Researcher: Which surface of the target, a bacterial Rieske domain-containing protein, does this 82-residue minibinder cover?

The target sequence is: MAFVRVARGDDIPAGRGRLVEAGAHTLAVFNGGDGRFYAVSALCPHEDGPLADGWIEGDAVVCPWHGFDFDLATGQCRVADELSIGVFPTRVVNGIVEVDVSDQPQRC

The starting binder is: GYYDLEGPEATKKLSKEKQEKIKNRFKRHYAREFNHITLTAKSEKEAERIVKKLAKEHKEVLARLFPKEGGKLEILIFIKKN

A model of the two together, with the target as the first chain:
């Protein structure tokens, strides 16, 4: 496990995201509005839409360019079955959002 | 002022039902701070001209393009409230 400090939770409005650097990764971190934060890929896989500029609707993040939504737990797109994004574990420690950037699974 | 225009390539392959879901998603998100209108354009060039003109008259304009019958485009336009 490799939790990296990425942002103050107070700096991210509820339902909105922030582009962050976490180790070698560039990610989008969202404030769920429920005390939880969600870390996902920075880019929408469709046309590299900037997910950090998107918003949360229910349990999904919505890309601001074309409105594709992605399940925050699984990363699966709900309007295009072939698309998905990365999802990364998060925690909040003393008001600081941390993201687990452990090595990605190797291809088999 | 500022404008942001996107579409229609991303959504043209989606069913009409999914396109409407996306339109409603934008409408819900922007309703608090923006008024919206819907127009028809014959081309992306015409759509851009319309949006640029609106942006000269308003602080912020967002627009999303969707396919329409006959090769036309639907423009969902959000104009920042004062």

Modeller: It covers strands and loops rich in aromatic rings, including target Trp55, Trp65, His66 and Phe68, alongside acidic Glu57 and Asp69. The binder meets them with its first helix, a loop and two strands. Structures and outcomes alike are computed, with nothing measured in a lab. Each round makes swaps in the template, the best design so far.

Researcher: Is the p.Phe26Pro variant worth pursuing for binding?

Modeller: No, it is predicted to bind worse. Binder Phe26, in the first helix, rests against target Trp55, Pro64, His66 and Gly67. With proline, no reliable pose emerges; it removes the ring and may also distort the helix.

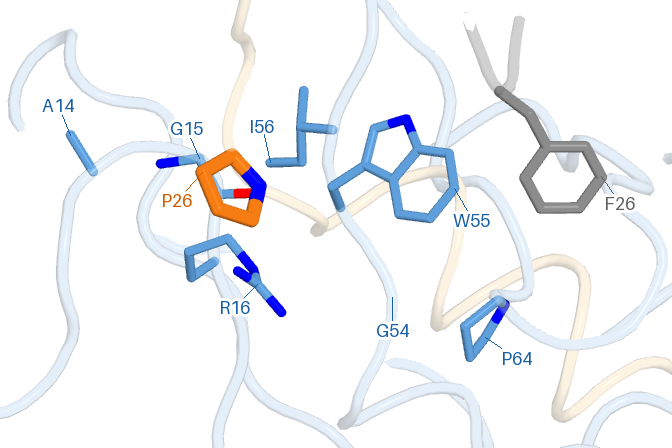
The p.Phe26Pro variant is overlaid on the template's pose, with the old side chain gray, the new one orange, and target residues including Trp55 and Pro64 blue. These views use one predicted model apiece and draw its polar contacts as dashes; a bond that most other predictions lack is treated as absent in the text.

Researcher: Would you expect p.Ile22Ser to help the binder engage?

Modeller: No, it should hinder engagement. On the same helix, binder Ile22 lies against target Gly67 and Phe68. Small, polar serine probably cannot replace that hydrophobic cover, and the binder's placement becomes uncertain.

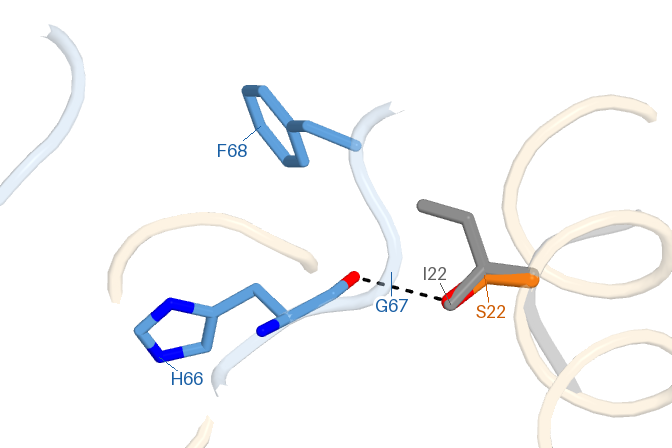
The p.Ile22Ser swap appears with target His66, Gly67 and Phe68.

Researcher: Were the binder to carry p.Phe26Leu, how would it fare?

Modeller: Likely worse than the template, with no dependable pose. Leucine is hydrophobic and suits a helix, which suggests the site by target Trp55 also needs phenylalanine's size or flat shape.

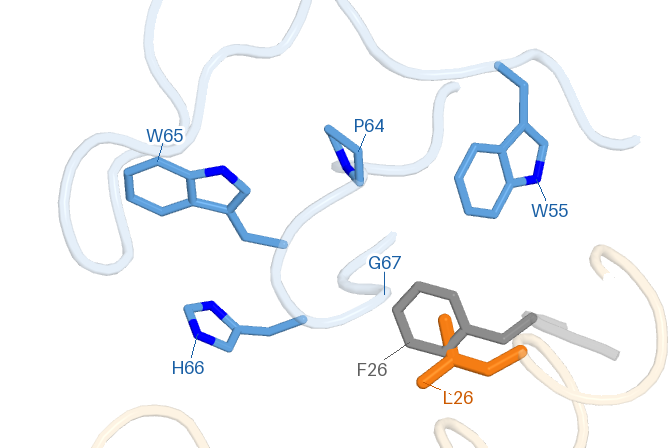
Target Trp55, Pro64 and His66 are drawn around p.Phe26Leu.

Researcher: Is p.Arg64Lys worth pursuing?

Modeller: Not for binding, which is predicted to be about unchanged, so arginine stays. From the third strand, binder Arg64 hydrogen-bonds to the backbone of target Pro64 and Trp65 and leans on Trp65. Lysine keeps only the bond to Trp65, while binder Glu6 gains target His66 and binder Ala10 loses target His46. Either long, positive side chain seems adequate.

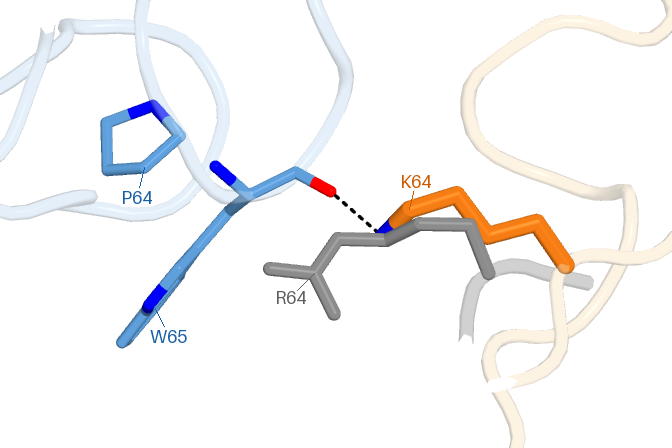
The p.Arg64Lys swap appears beside target Pro64 and Trp65.

Researcher: Should p.Ile22Gln help engagement?

Modeller: No, it is expected to hinder it, and the pose is unresolved. Glutamine is longer than serine, but its polar amide probably suits target Phe68 less than isoleucine's hydrocarbon does.

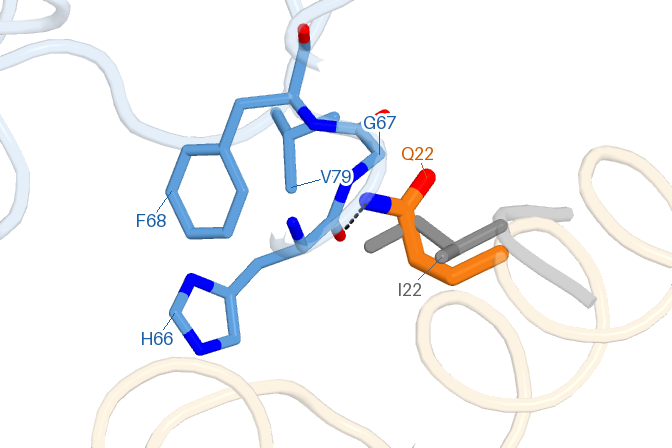
Target Gly67, Phe68 and Val79 are shown with p.Ile22Gln.

Researcher: How would the binder fare with p.Phe26Trp?

Modeller: Likely worse than the template. Tryptophan is aromatic too, but may be too bulky for phenylalanine's place among target Trp55, Pro64 and His66. Without a trustworthy pose, that remains an inference.

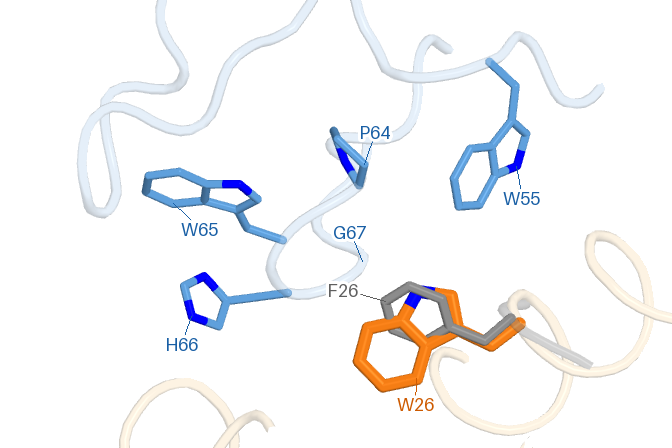
The p.Phe26Trp swap is drawn among target Trp55, Pro64 and His66.

Researcher: Is p.His29Leu worth taking further?

Modeller: No, predicted binding is worse. Binder His29, in the first helix, lies against target Trp55, whereas the leucine variant cannot be placed reliably. Histidine's flat ring or its polarity may matter here.

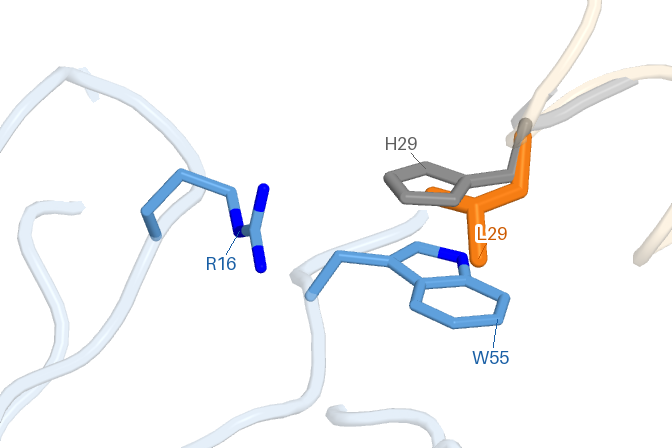
The p.His29Leu variant is overlaid on the template's pose near target Arg16 and Trp55.

Researcher: Would you expect p.Ile22Thr to help?

Modeller: No, it should hinder engagement, and the pose is again uncertain. Threonine branches like isoleucine but is smaller and carries a hydroxyl. Like serine and glutamine, it points to a need for hydrophobic bulk against target Gly67 and Phe68.

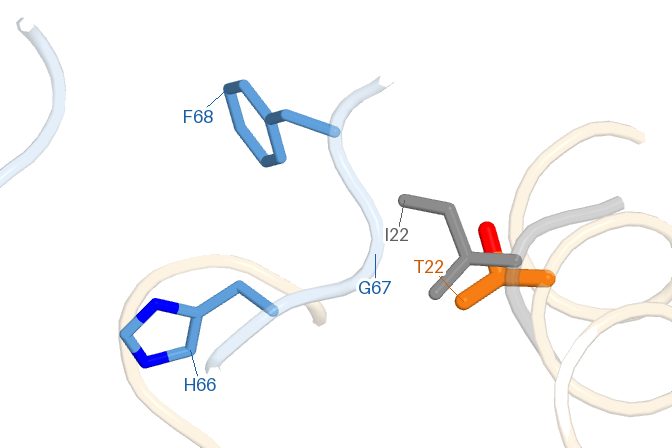
Target His66, Gly67 and Phe68 accompany p.Ile22Thr.

Researcher: Were the binder to carry p.Glu6Arg, how would it compare?

Modeller: Likely better, and it becomes the template. Binder Glu6, on the first strand, touches target Trp65; arginine reaches His66 as well. Its flat, positive tip may suit those rings better than a carboxylate does.

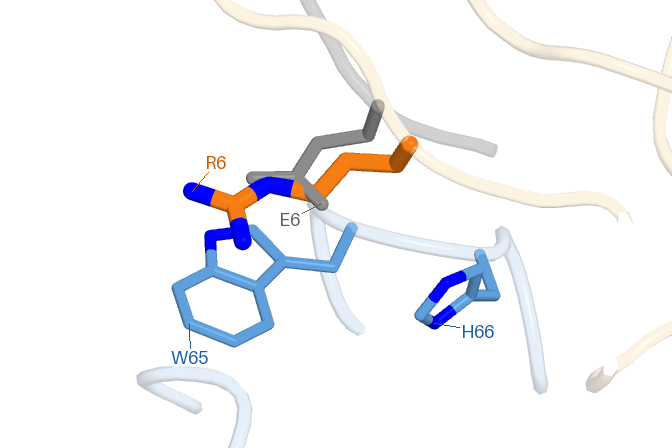
The p.Glu6Arg swap appears with target Trp65 and His66.

Researcher: Is p.Lys72Leu worth pursuing?

Modeller: Not for binding; the prediction is about the same, so lysine stays. Neither side chain, on the binder's fourth strand, makes consistent contact with the target.

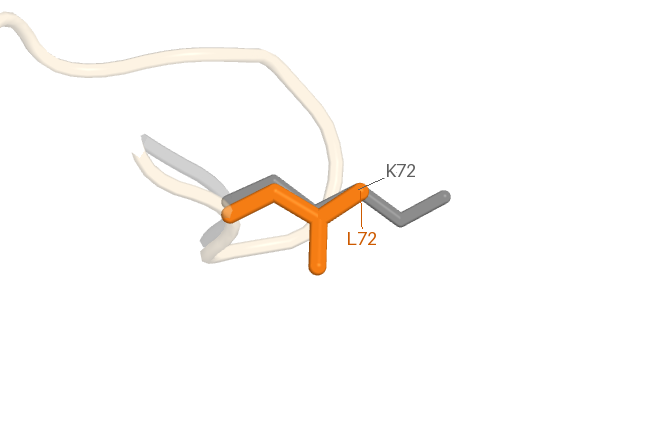
The p.Lys72Leu swap has no target residue close enough to draw.

Researcher: Would p.Phe26Gln help the binder engage?

Modeller: No, it is expected to hinder engagement severely, leaving no credible pose. A flexible, polar amide probably cannot fill the ring's place against target Trp55 and His66.

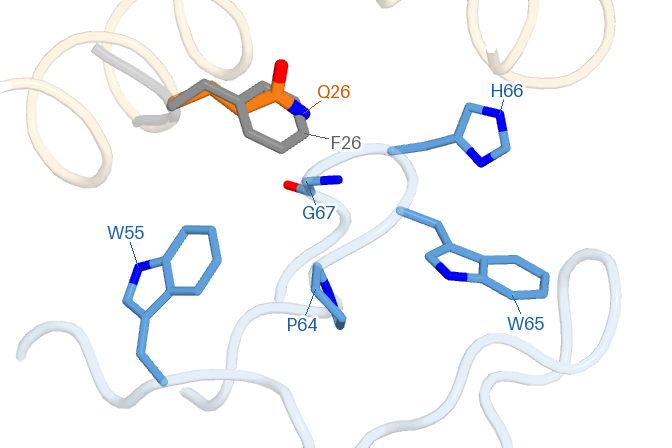
Target Trp55, His66 and Gly67 are drawn with p.Phe26Gln.

Researcher: How would p.Arg25Lys fare against the template?

Modeller: Likely worse. From the first helix, binder Arg25 forms salt bridges with target Glu57 and Asp69, touches Val62 and hydrogen-bonds to the Gly67 backbone. Lysine keeps all but the Glu57 bridge, and binder Ala10 loses target Phe68. Arginine's broad tip seems better able to span both acids.

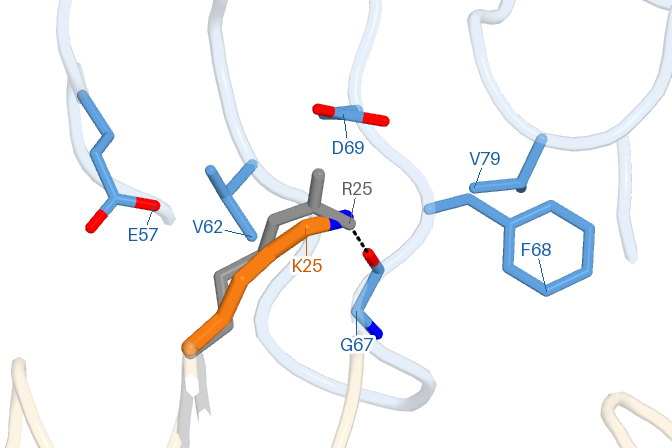
The p.Arg25Lys swap appears with target Glu57, Val62, Gly67 and Asp69.

Researcher: Is the p.Leu14Phe variant worth pursuing?

Modeller: No, it is modelled to bind worse. Binder Leu14, in the loop, sits against target Phe68. Phenylalanine adds target Val79, but binder Lys18 stops packing there, and binder Ala10 loses target His46 and Phe68. The larger ring may displace its neighbours.

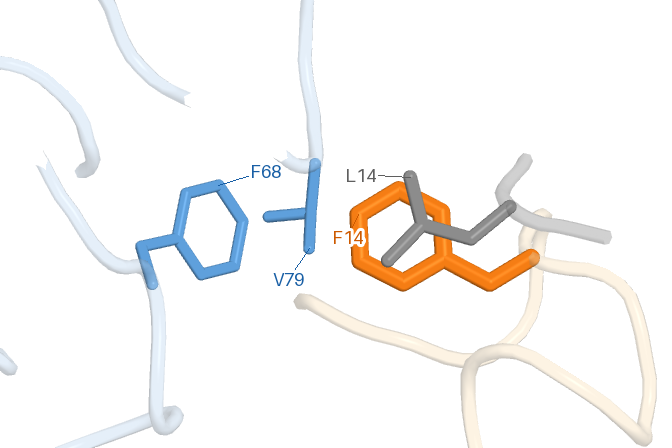
Target Phe68 and Val79 are shown beside p.Leu14Phe.

Researcher: Would you expect p.Tyr30Asp to help?

Modeller: No, it should greatly hinder engagement, and no reliable pose remains. Binder Tyr30 only grazes target Trp55 and Pro64, so contacts alone don't explain this. The ring may support the binder's fold, or aspartate may suit this helix and its nonpolar surroundings poorly.

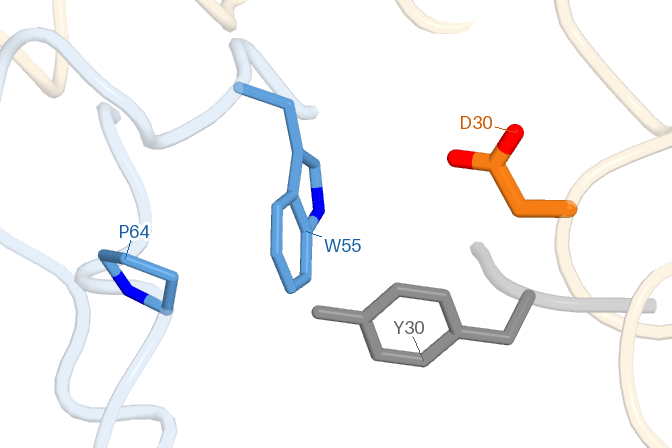
The p.Tyr30Asp variant is overlaid on the template's pose beside target Trp55 and Pro64.

Researcher: Were the binder to carry p.Glu9His, how would it fare?

Modeller: Likely better, and the swap joins the template. In the binder's loop, Glu9 merely brushes target His46 and Glu47, while histidine hydrogen-bonds to Glu47. Removing a negative charge near that acid may also help.

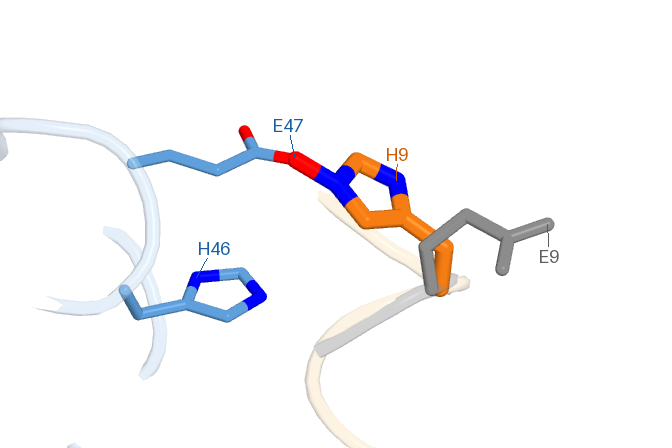
The p.Glu9His swap appears with target His46 and Glu47.

Researcher: Is combining p.His9Lys, p.His29Arg and p.Val61Ile worthwhile?

Modeller: No, predicted binding is worse. Binder Lys9 only skims target Glu47, losing the hydrogen bond. Binder Arg29 still meets target Trp55 but brings positive charge near target Arg16. Binder position 61, on the third strand, has no stable contact either way. This round cannot isolate the cause.

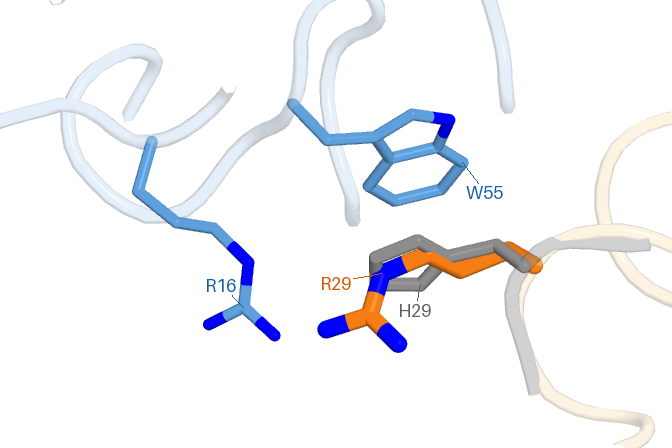
The p.His29Arg swap is drawn with target Arg16 and Trp55.

Researcher: Would p.Thr11Tyr help engagement?

Modeller: Yes, it is expected to help greatly, and it is carried forward. Binder Thr11, in the loop, scarcely reaches target His66 and Phe68. Tyrosine lies against both and hydrogen-bonds to the His66 backbone. Its reach and ring apparently outweigh binder Ala10 losing target His46 and Phe68, and binder Phe26 losing target Pro64.

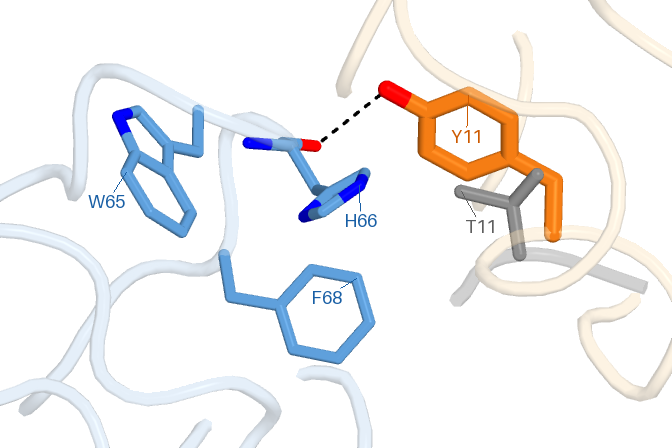
Target Trp65, His66 and Phe68 are shown around p.Thr11Tyr.

Researcher: How would p.His58Asn, p.Glu69Lys and p.Asn82Gln fare together?

Modeller: Likely better than the template, so all are kept. Binder positions 58 and 82 lie in loops, and 69 in the third strand. None touches the target consistently before or after, so contacts don't explain the gain, and no single swap earns the credit.

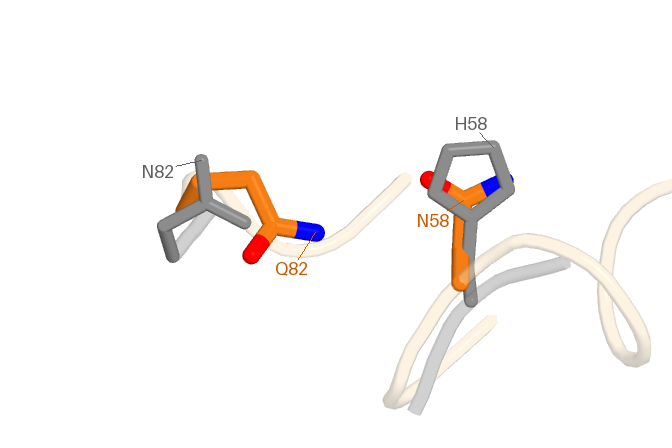
The p.His58Asn and p.Asn82Gln swaps have no target residue near enough to draw.

Researcher: Which design comes out best overall?

Modeller: The one carrying p.Glu6Arg, p.Glu9His, p.Thr11Tyr, p.His58Asn, p.Glu69Lys and p.Asn82Gln. It is predicted to bind far better than the start, with a confidently modelled interface.

Its sequence is: GYYDLRGPHAYKKLSKEKQEKIKNRFKRHYAREFNHITLTAKSEKEAERIVKKLAKENKEVLARLFPKKGGKLEILIFIKKQ

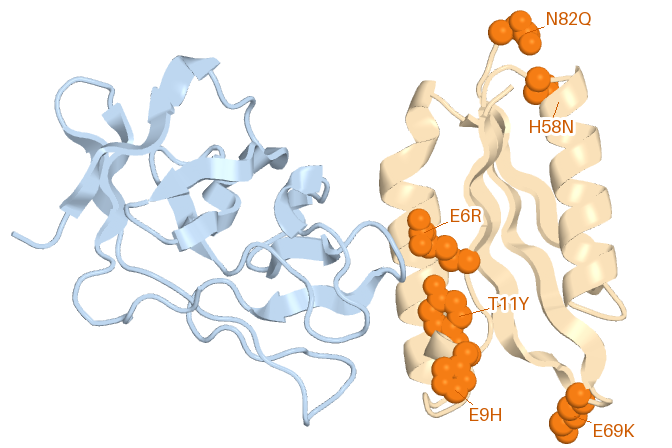
The final complex shows the target in pale blue and the binder in pale orange, with side chains that differ from the start as orange spheres.

Researcher: What does this target want from a binder?

Modeller: The predictions favor a helix offering hydrophobic Ile22 to target Phe68, and the rings of Phe26 and His29 to target Trp55. Binder Arg25 spans target Glu57 and Asp69, with further contacts from binder Lys18 and Arg28, which no round varies.

Outside the helix, they favor binder Arg6 and especially Tyr11 around target His66, with leucine at binder position 14 and arginine or lysine at 64. Binder His9 is preferred to glutamate, though its hydrogen bond is not among the final contacts.

They disfavor polar swaps at binder position 22, replacing Phe26 even with leucine or tryptophan, lysine at 25, leucine at 29, phenylalanine at 14 and aspartate at 30.